The starting design is a nanobody of 113 residues, modelled against an mRNA interferase from Caulobacter sp. BK020. It does not settle reliably anywhere on the target, so none of its contacts can be trusted. Structures and outcomes here are computed, not measured: every verdict on binding comes from assessing a predicted interface.

Target sequence: MVTGGDVARGEVWLANFDPTIGREIQKTRPCVIVSPNELNTTVRTLLVVPMTTKGWVTSFRVPVVFNGKDGLLVPDQMRSIDRRRLRKKLGALAADELETLLGVVRTIFET

Starting design: DVQLVESGGGLVQPGGSLRLSCAASESSISSKLMAWYRQGPGEQRELVAVIYPSGDTGYADSVKGRFTISRDNAKNMVYLLMSNLRPEDTAVYYCNRSVNSPWGQGTQVTVSS

Structure prediction before any mutation:
Amino acid sequence: MVTGGDVARGEVWLANFDPTIGREIQKTRPCVIVSPNELNTTVRTLLVVPMTTKGWVTSFRVPVVFNGKDGLLVPDQMRSIDRRRLRKKLGALAADELETLLGVVRTIFET
Amino acid sequence: DVQLVESGGGLVQPGGSLRLSCAASESSISSKLMAWYRQGPGEQRELVAVIYPSGDTGYADSVKGRFTISRDNAKNMVYLLMSNLRPEDTAVYYCNRSVNSPWGQGTQVTVSS
């Protein structure tokens, strides 16, 4: 189980997403921490964006290569999770990758 | 640092085809994912297609089946073959090597009857 004190925005963690409904991402999958560090140090829940190895490209999804593997960040399935769902730190996005992801997240919420 | 120049845009009738090119210089693109984005009038820039270093590709739903991304690593080029074009495909098209800044000038595609 993962402690609450060592999670930062931009880090990639393996996390358990079960149970889910419908076409939501299921099982244990990589995800990117997108909640700000101020929140990450004070509350138990985290905002995360799942990563999939293959998938449906949409205008809001962000292709990446992570740890030598093709991947796709899925901001449209961003969710709040309890940090106890985190299993293993896999690394972190490069700063420019994180900035692009956060830009897309902002765009999803623009009116 | 890689420099990217888009070309091949133009005015085309609905149902028509265009092939966009993205010329890279300074550095090889063979180990990089490459992508095409577009920005329509008054819209946000959106991902259209991606090609990974593995050769795998991905497409936005709005263009799947009509657009094909490809690359020629020997020429350091990325292409977007657009067919069965529709008025909603009207946009400035940009290529990018994943998350790089700054964006180039882009190439205008206009689809009108």

Residues are numbered sequentially along each chain, not by an antibody scheme. Each design is made from, and compared with, the best so far, called the template. Edits are always to the binder.

## Design 1: Y52I

Q: Y52, in CDR2, has no dependable contacts. What happens when Y52I swaps its ring for a branched aliphatic side chain?

A: Predicted affinity decreases, and the template stays. The binder still has no clear placement, so contacts cannot explain the drop.

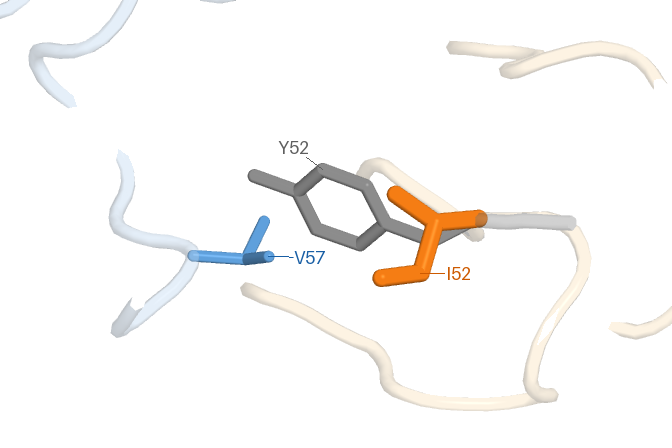
Y52I near target V57, with the old binder overlaid on the new pose, the old side chain gray, the new one orange and target residues blue. Here and below, any dashes link polar atoms that lie close in one sampled model; a bond that most other predictions lack is treated as absent in the text.

## Design 2: S54N and Y59F

Q: Neither of these CDR2 residues has an established partner. What if S54N adds an amide while Y59F removes a hydroxyl?

A: The design is a poorer predicted binder and is dropped. Its position remains uncertain, and neither edit can be singled out.

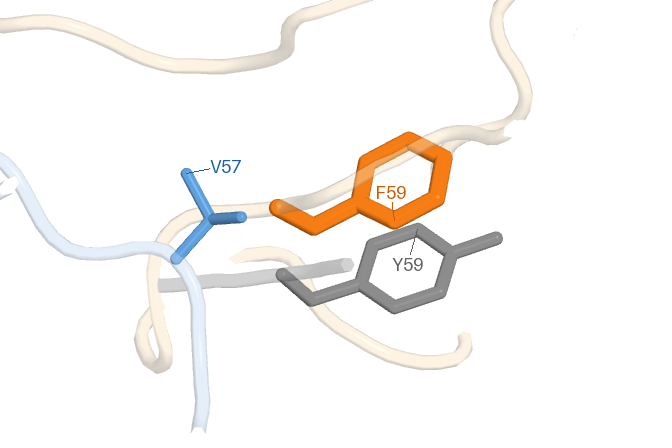
Y59F, shown with target V57.

## Design 3: P53T and D56L

Q: P53T loosens the CDR2 backbone, and D56L trades a charge for a hydrophobic group. With no known contacts at either position, how does the pair fare?

A: It comes out behind in the prediction. No convincing pose appears to suggest why, and both edits are discarded.

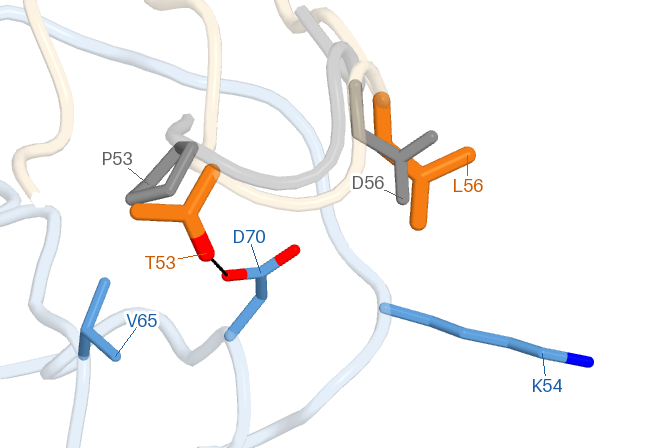
P53T and D56L, with target K54, V65 and D70.

## Design 4: Y52N and Y59W

Q: Y52N makes one unplaced CDR2 tyrosine small and polar, while Y59W enlarges another. What follows?

A: The modelled interaction gets weaker, leaving the template unchanged. Neither new residue finds a reliable partner.

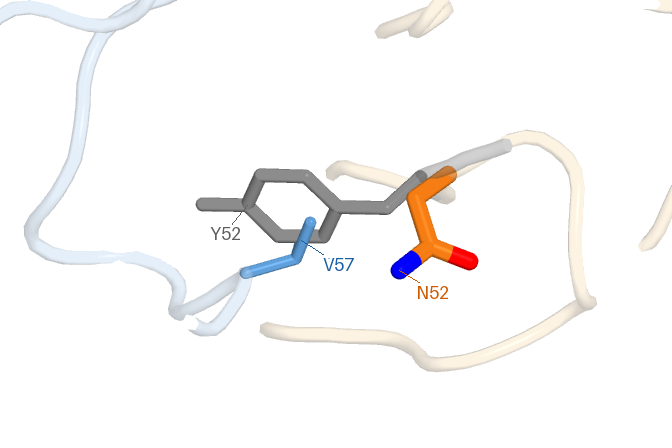
Y52N near target V57, with the old binder overlaid on the new pose.

## Design 5: L33I and S54D

Q: L33I moves a side-chain branch in CDR1, and S54D adds negative charge to CDR2. Neither original residue has a defined contact. What is the effect?

A: This design is predicted to bind worse and is set aside. With the pose unresolved, the cause is unclear.

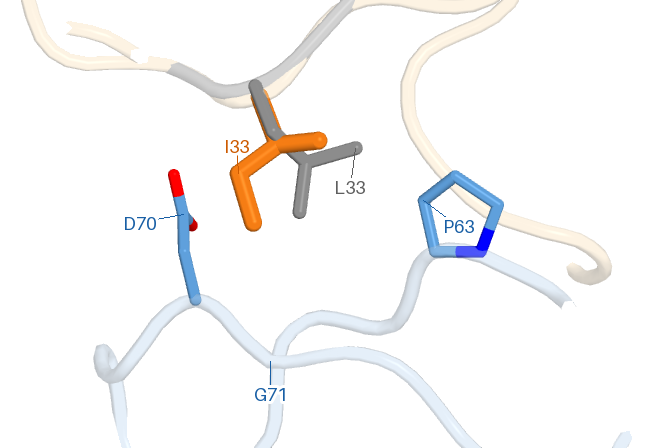
L33I with target P63, D70 and G71, the old binder overlaid on the new pose.

## Design 6: Y52N

Q: What does Y52N do alone, replacing a tyrosine that has no settled contacts?

A: Predicted affinity falls, so the tyrosine stays. Losing the ring may matter, but there is no trustworthy interface in which to check.

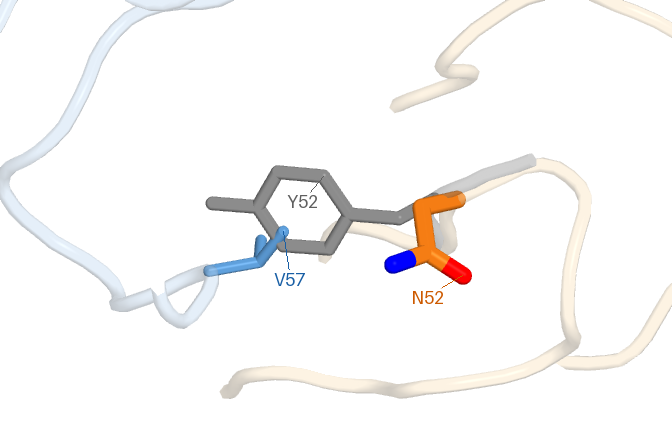
Y52N beside target V57, with the old binder overlaid on the new pose.

## Design 7: Y52F and S54T

Q: Y52F keeps the ring without its hydroxyl, and S54T adds a methyl group. How do these conservative edits fare at positions with no assigned partners?

A: Together they make a poorer predicted binder and are not kept. The nanobody is still unplaced, so the structure offers no reason.

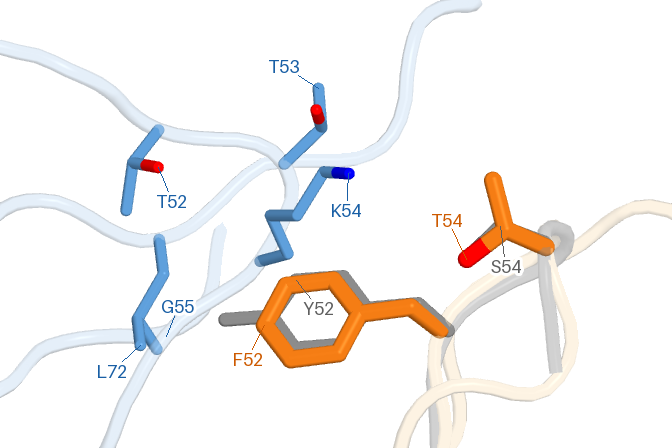
Y52F and S54T with target T52, T53, K54, G55 and L72, the old binder overlaid on the new pose.

## Design 8: Y52W and S98Y

Q: Y52W enlarges the CDR2 ring, and S98Y puts a ring into CDR3. Neither old residue has a dependable contact. What happens?

A: The modelled interaction gets stronger, and this becomes the template. A defined pose emerges: W52 rests against target P63 and D70 and hydrogen-bonds to the backbone of V64 and G71, while Y98 lies against target E97. Tryptophan's broad face and ring NH plausibly suit a strand offering both nonpolar surface and backbone partners, though the gain belongs to the pair of edits.

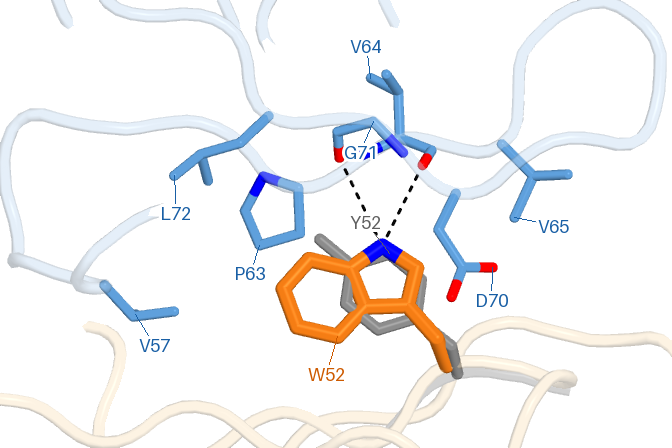
Y52W with target V57, P63, V64, V65, D70, G71 and L72.

## Design 9: W52F

Q: W52 touches target P63 and D70 and bonds to the backbone of V64 and G71. What does W52F do?

A: Predicted affinity decreases, and W52 is retained. The pose becomes uncertain even with Y98 present. Phenylalanine is smaller and its ring has no hydrogen-bond donor, so aromatic character alone seems insufficient.

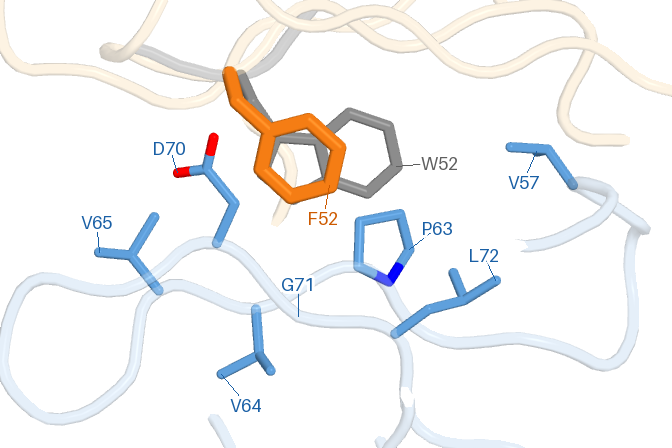
W52F with target V57, P63, V64, V65, D70, G71 and L72.

## Design 10: V99P

Q: V99, in CDR3, sits against T100 on a target helix. What comes of V99P?

A: The design is predicted to bind far better and takes over as the template. P99 touches the same T100, and Y98 now lies on target V62 and P63. Binder L33 loses contact with target V65, and binder L47 with target P63. These contacts do not readily explain so large a gain. Proline restricts the backbone and may hold CDR3 in a favorable shape.

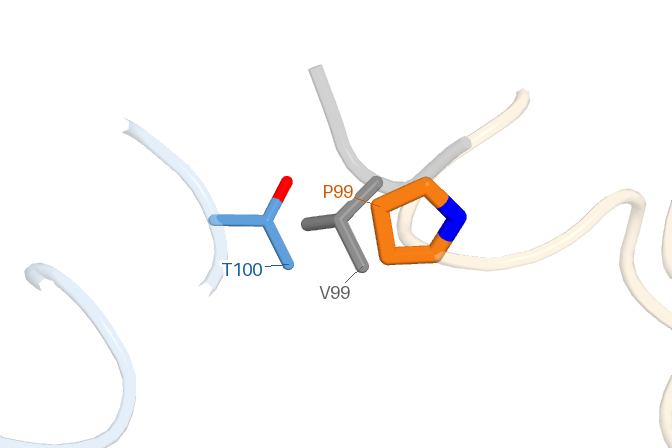
V99P with target T100.

## Design 11: V50Y and Y98W

Q: V50, in CDR2, contacts target V57 and P63, while Y98 contacts V62 and P63. What if V50Y and Y98W enlarge both?

A: The modelled interaction gets much weaker, and the template stands. No reliable pose survives. Extra bulk may crowd the area around target P63, but either edit could be responsible.

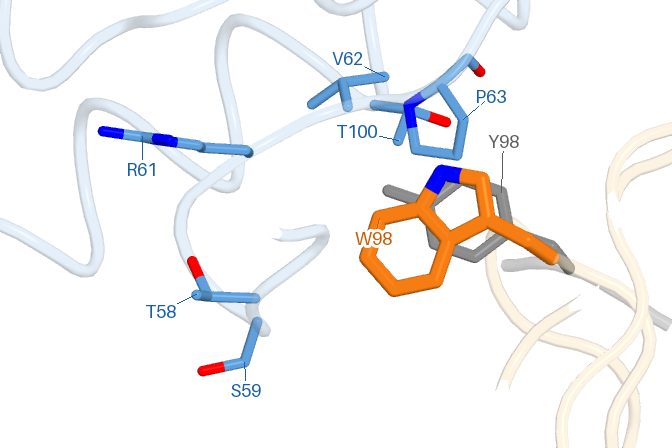
Y98W with target T58, S59, R61, V62, P63 and T100.

## Design 12: P53A and Y98V

Q: Binder P53 leans on target V65, and Y98 on V62 and P63. What results from P53A with Y98V?

A: The design comes out far behind in the prediction and is dropped. The binder shifts, with A53 making a backbone hydrogen bond to target D70 and V98 touching P63 and V64. Binder L33 gains target V65 and D70, and binder Q44 bonds to target T107. However, W52 loses target P63 and its bond to the V64 backbone, and S54 loses its bond to D70. The new contacts apparently cannot compensate for the disturbed CDR2 grip.

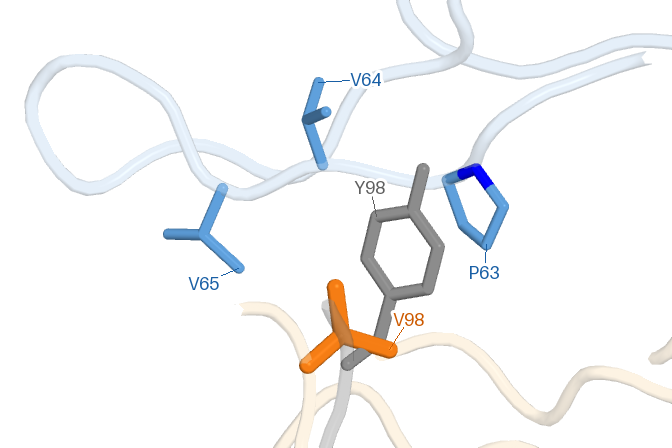
Y98V with target P63, V64 and V65, the old binder overlaid on the new pose.

## Design 13: G58A and Y98N

Q: G58, in CDR2, only grazes target V57, while Y98 covers V62 and P63. How do G58A and Y98N fare?

A: Predicted affinity decreases, so neither is kept. A58 just brushes target G55 and V57, and N98 hydrogen-bonds to target D96. Binder L47 regains target P63, and binder N100 bonds to target T100. The added polar contacts probably do not make up for the ring's nonpolar packing, although the edits are not separated.

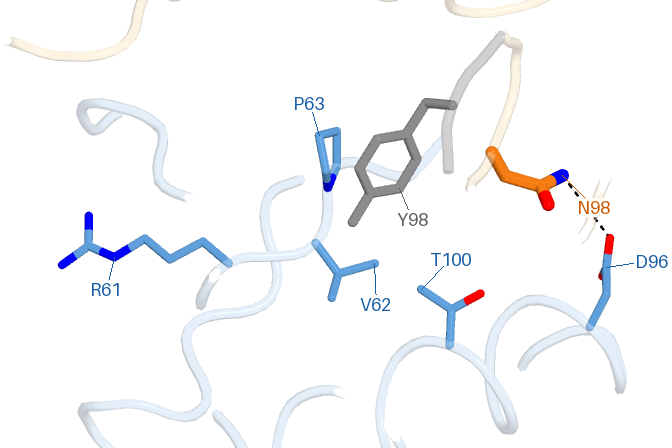
Y98N with target R61, V62, P63, D96 and T100.

## Design 14: W52F and Y98A

Q: W52 contacts target P63, D70 and the V64 backbone, and Y98 contacts V62 and P63. What happens with W52F and Y98A together?

A: The result is a much poorer predicted binder, and the template holds. The pose is no longer dependable. W52F already unsettled design 9, and removing the other ring from target P63 may compound the loss.

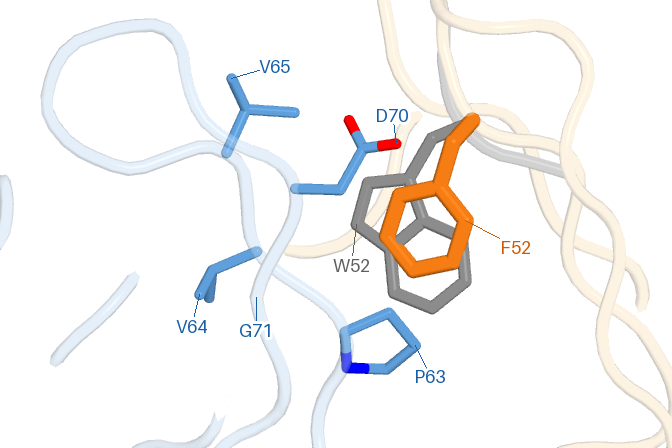
W52F with target P63, V64, V65, D70 and G71.

## Design 15: L33I and G58L

Q: Binder L33 rests on target P63 and V64, and G58 scarcely reaches V57. What do L33I and G58L bring?

A: This design comes out ahead in the prediction and becomes the template. I33 spans target P63, V64 and V65, while L58 nestles against V57 and L72. Binder P53 gives up target V65. Fuller coverage of these hydrophobic residues is the likely benefit, though neither edit is tested alone.

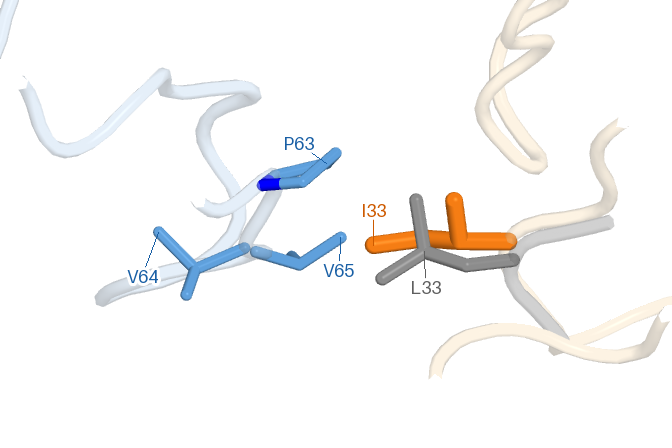
L33I with target P63, V64 and V65.

## Design 16: I33A and Y98F

Q: Binder I33 lies along target P63, V64 and V65, with Y98 on V62 and P63. What if I33A shortens one and Y98F removes the other's hydroxyl?

A: Predicted affinity drops sharply, and both edits are discarded. A33 only skims target P63 and V65, and F98 keeps P63 but not V62. W52 gains target G71 and L72, including a bond to the G71 backbone, while binder D56 leaves target D70. Thinner packing along the strand probably outweighs those gains.

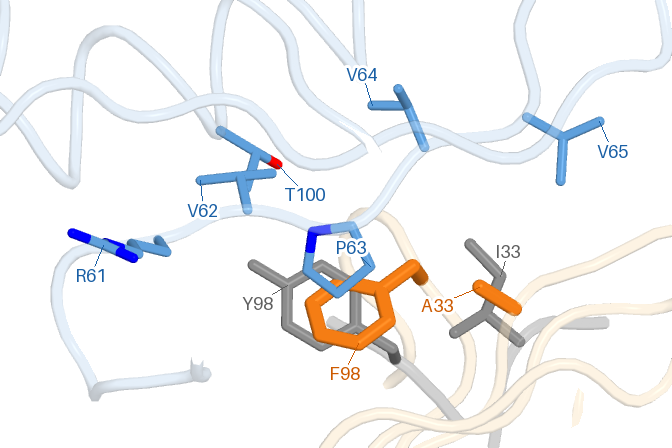
Y98F and I33A with target R61, V62, P63, V64, V65 and T100.

## Design 17: Y98V

Q: Y98 contacts target V62 and P63. What does Y98V do by itself?

A: The modelled interaction gets far weaker, so Y98 stays. V98 touches target P63 but no longer V62. This single edit shows that the position matters to the prediction, probably because a short hydrophobic side chain lacks tyrosine's reach and flat surface.

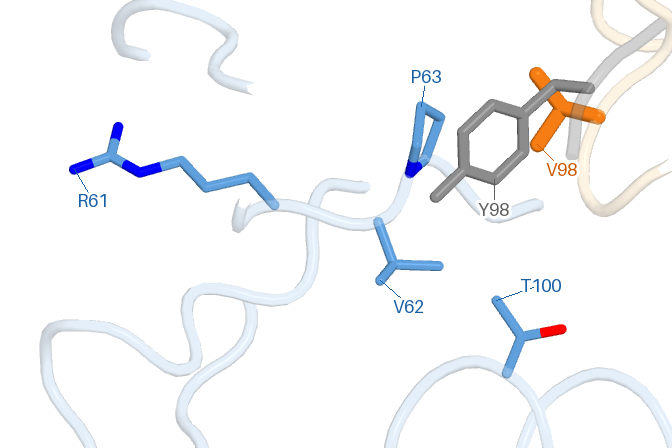
Y98V with target R61, V62, P63 and T100.

## Design 18: I33N and Y98F

Q: Binder I33 covers target P63 through V65, and Y98 meets V62 and P63. How does I33N fare alongside Y98F?

A: The design is predicted to bind much worse and is not kept. It has no convincing placement. A polar amide probably suits this nonpolar patch poorly, but the lost tyrosine hydroxyl may also contribute.

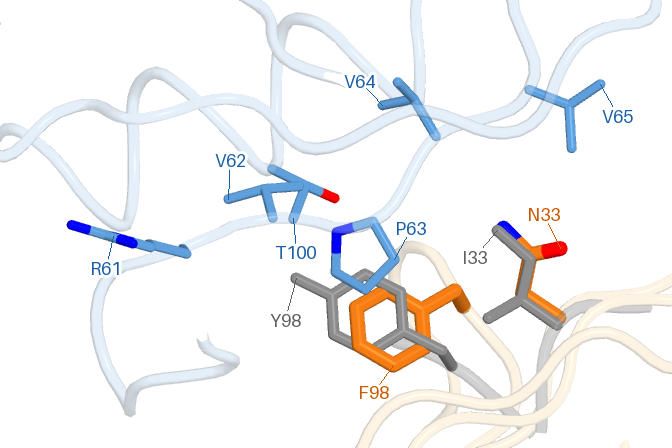
I33N and Y98F with target R61, V62, P63, V64, V65 and T100.

## What the target wants

Design 15 is the best overall, carrying L33I, Y52W, G58L, S98Y and V99P. It has a confidently modelled interface and is predicted to bind far better than the start.

Final sequence: DVQLVESGGGLVQPGGSLRLSCAASESSISSKIMAWYRQGPGEQRELVAVIWPSGDTLYADSVKGRFTISRDNAKNMVYLLMSNLRPEDTAVYYCNRYPNSPWGQGTQVTVSS

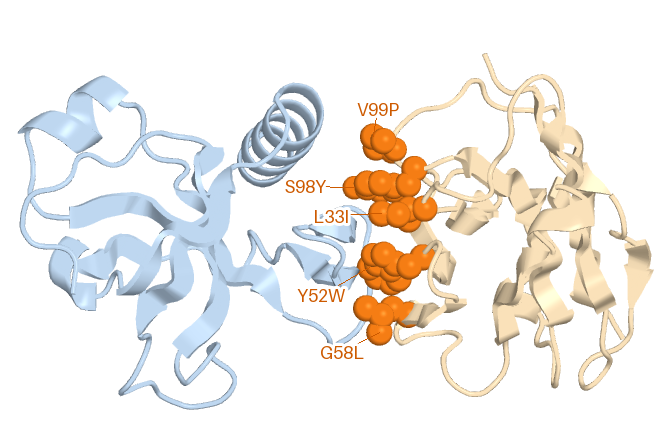
The whole final complex, with the target pale blue, the binder pale orange and side chains that differ from the start as orange spheres.

The predictions favor covering the target's largely nonpolar V62 to V65 strand, centered on P63. Tryptophan at binder position 52 combines packing with a hydrogen bond to the target backbone, tyrosine at 98 reaches target V62 and P63, and proline at 99 sits against target T100. Single edits support all three choices. Aliphatic side chains at binder I33, V50 and L58 extend the packing to target V57, V65 and L72, though the evidence for them comes from paired edits.

Around this core, binder L47 contacts target V57 and T58 and makes a backbone hydrogen bond to S59. Binder Y59 pairs backbone to backbone with target V57, binder D61 rests on target W56, and binder S54 hydrogen-bonds to target D70. Binder D56 also lies against D70, a meeting of like charges whose cost is untested in this pose.

The predictions disfavor phenylalanine at binder position 52 and valine at 98. More tentatively, they argue against other replacements for Y98, small or polar side chains at 33, and enlarging 50 and 98 together.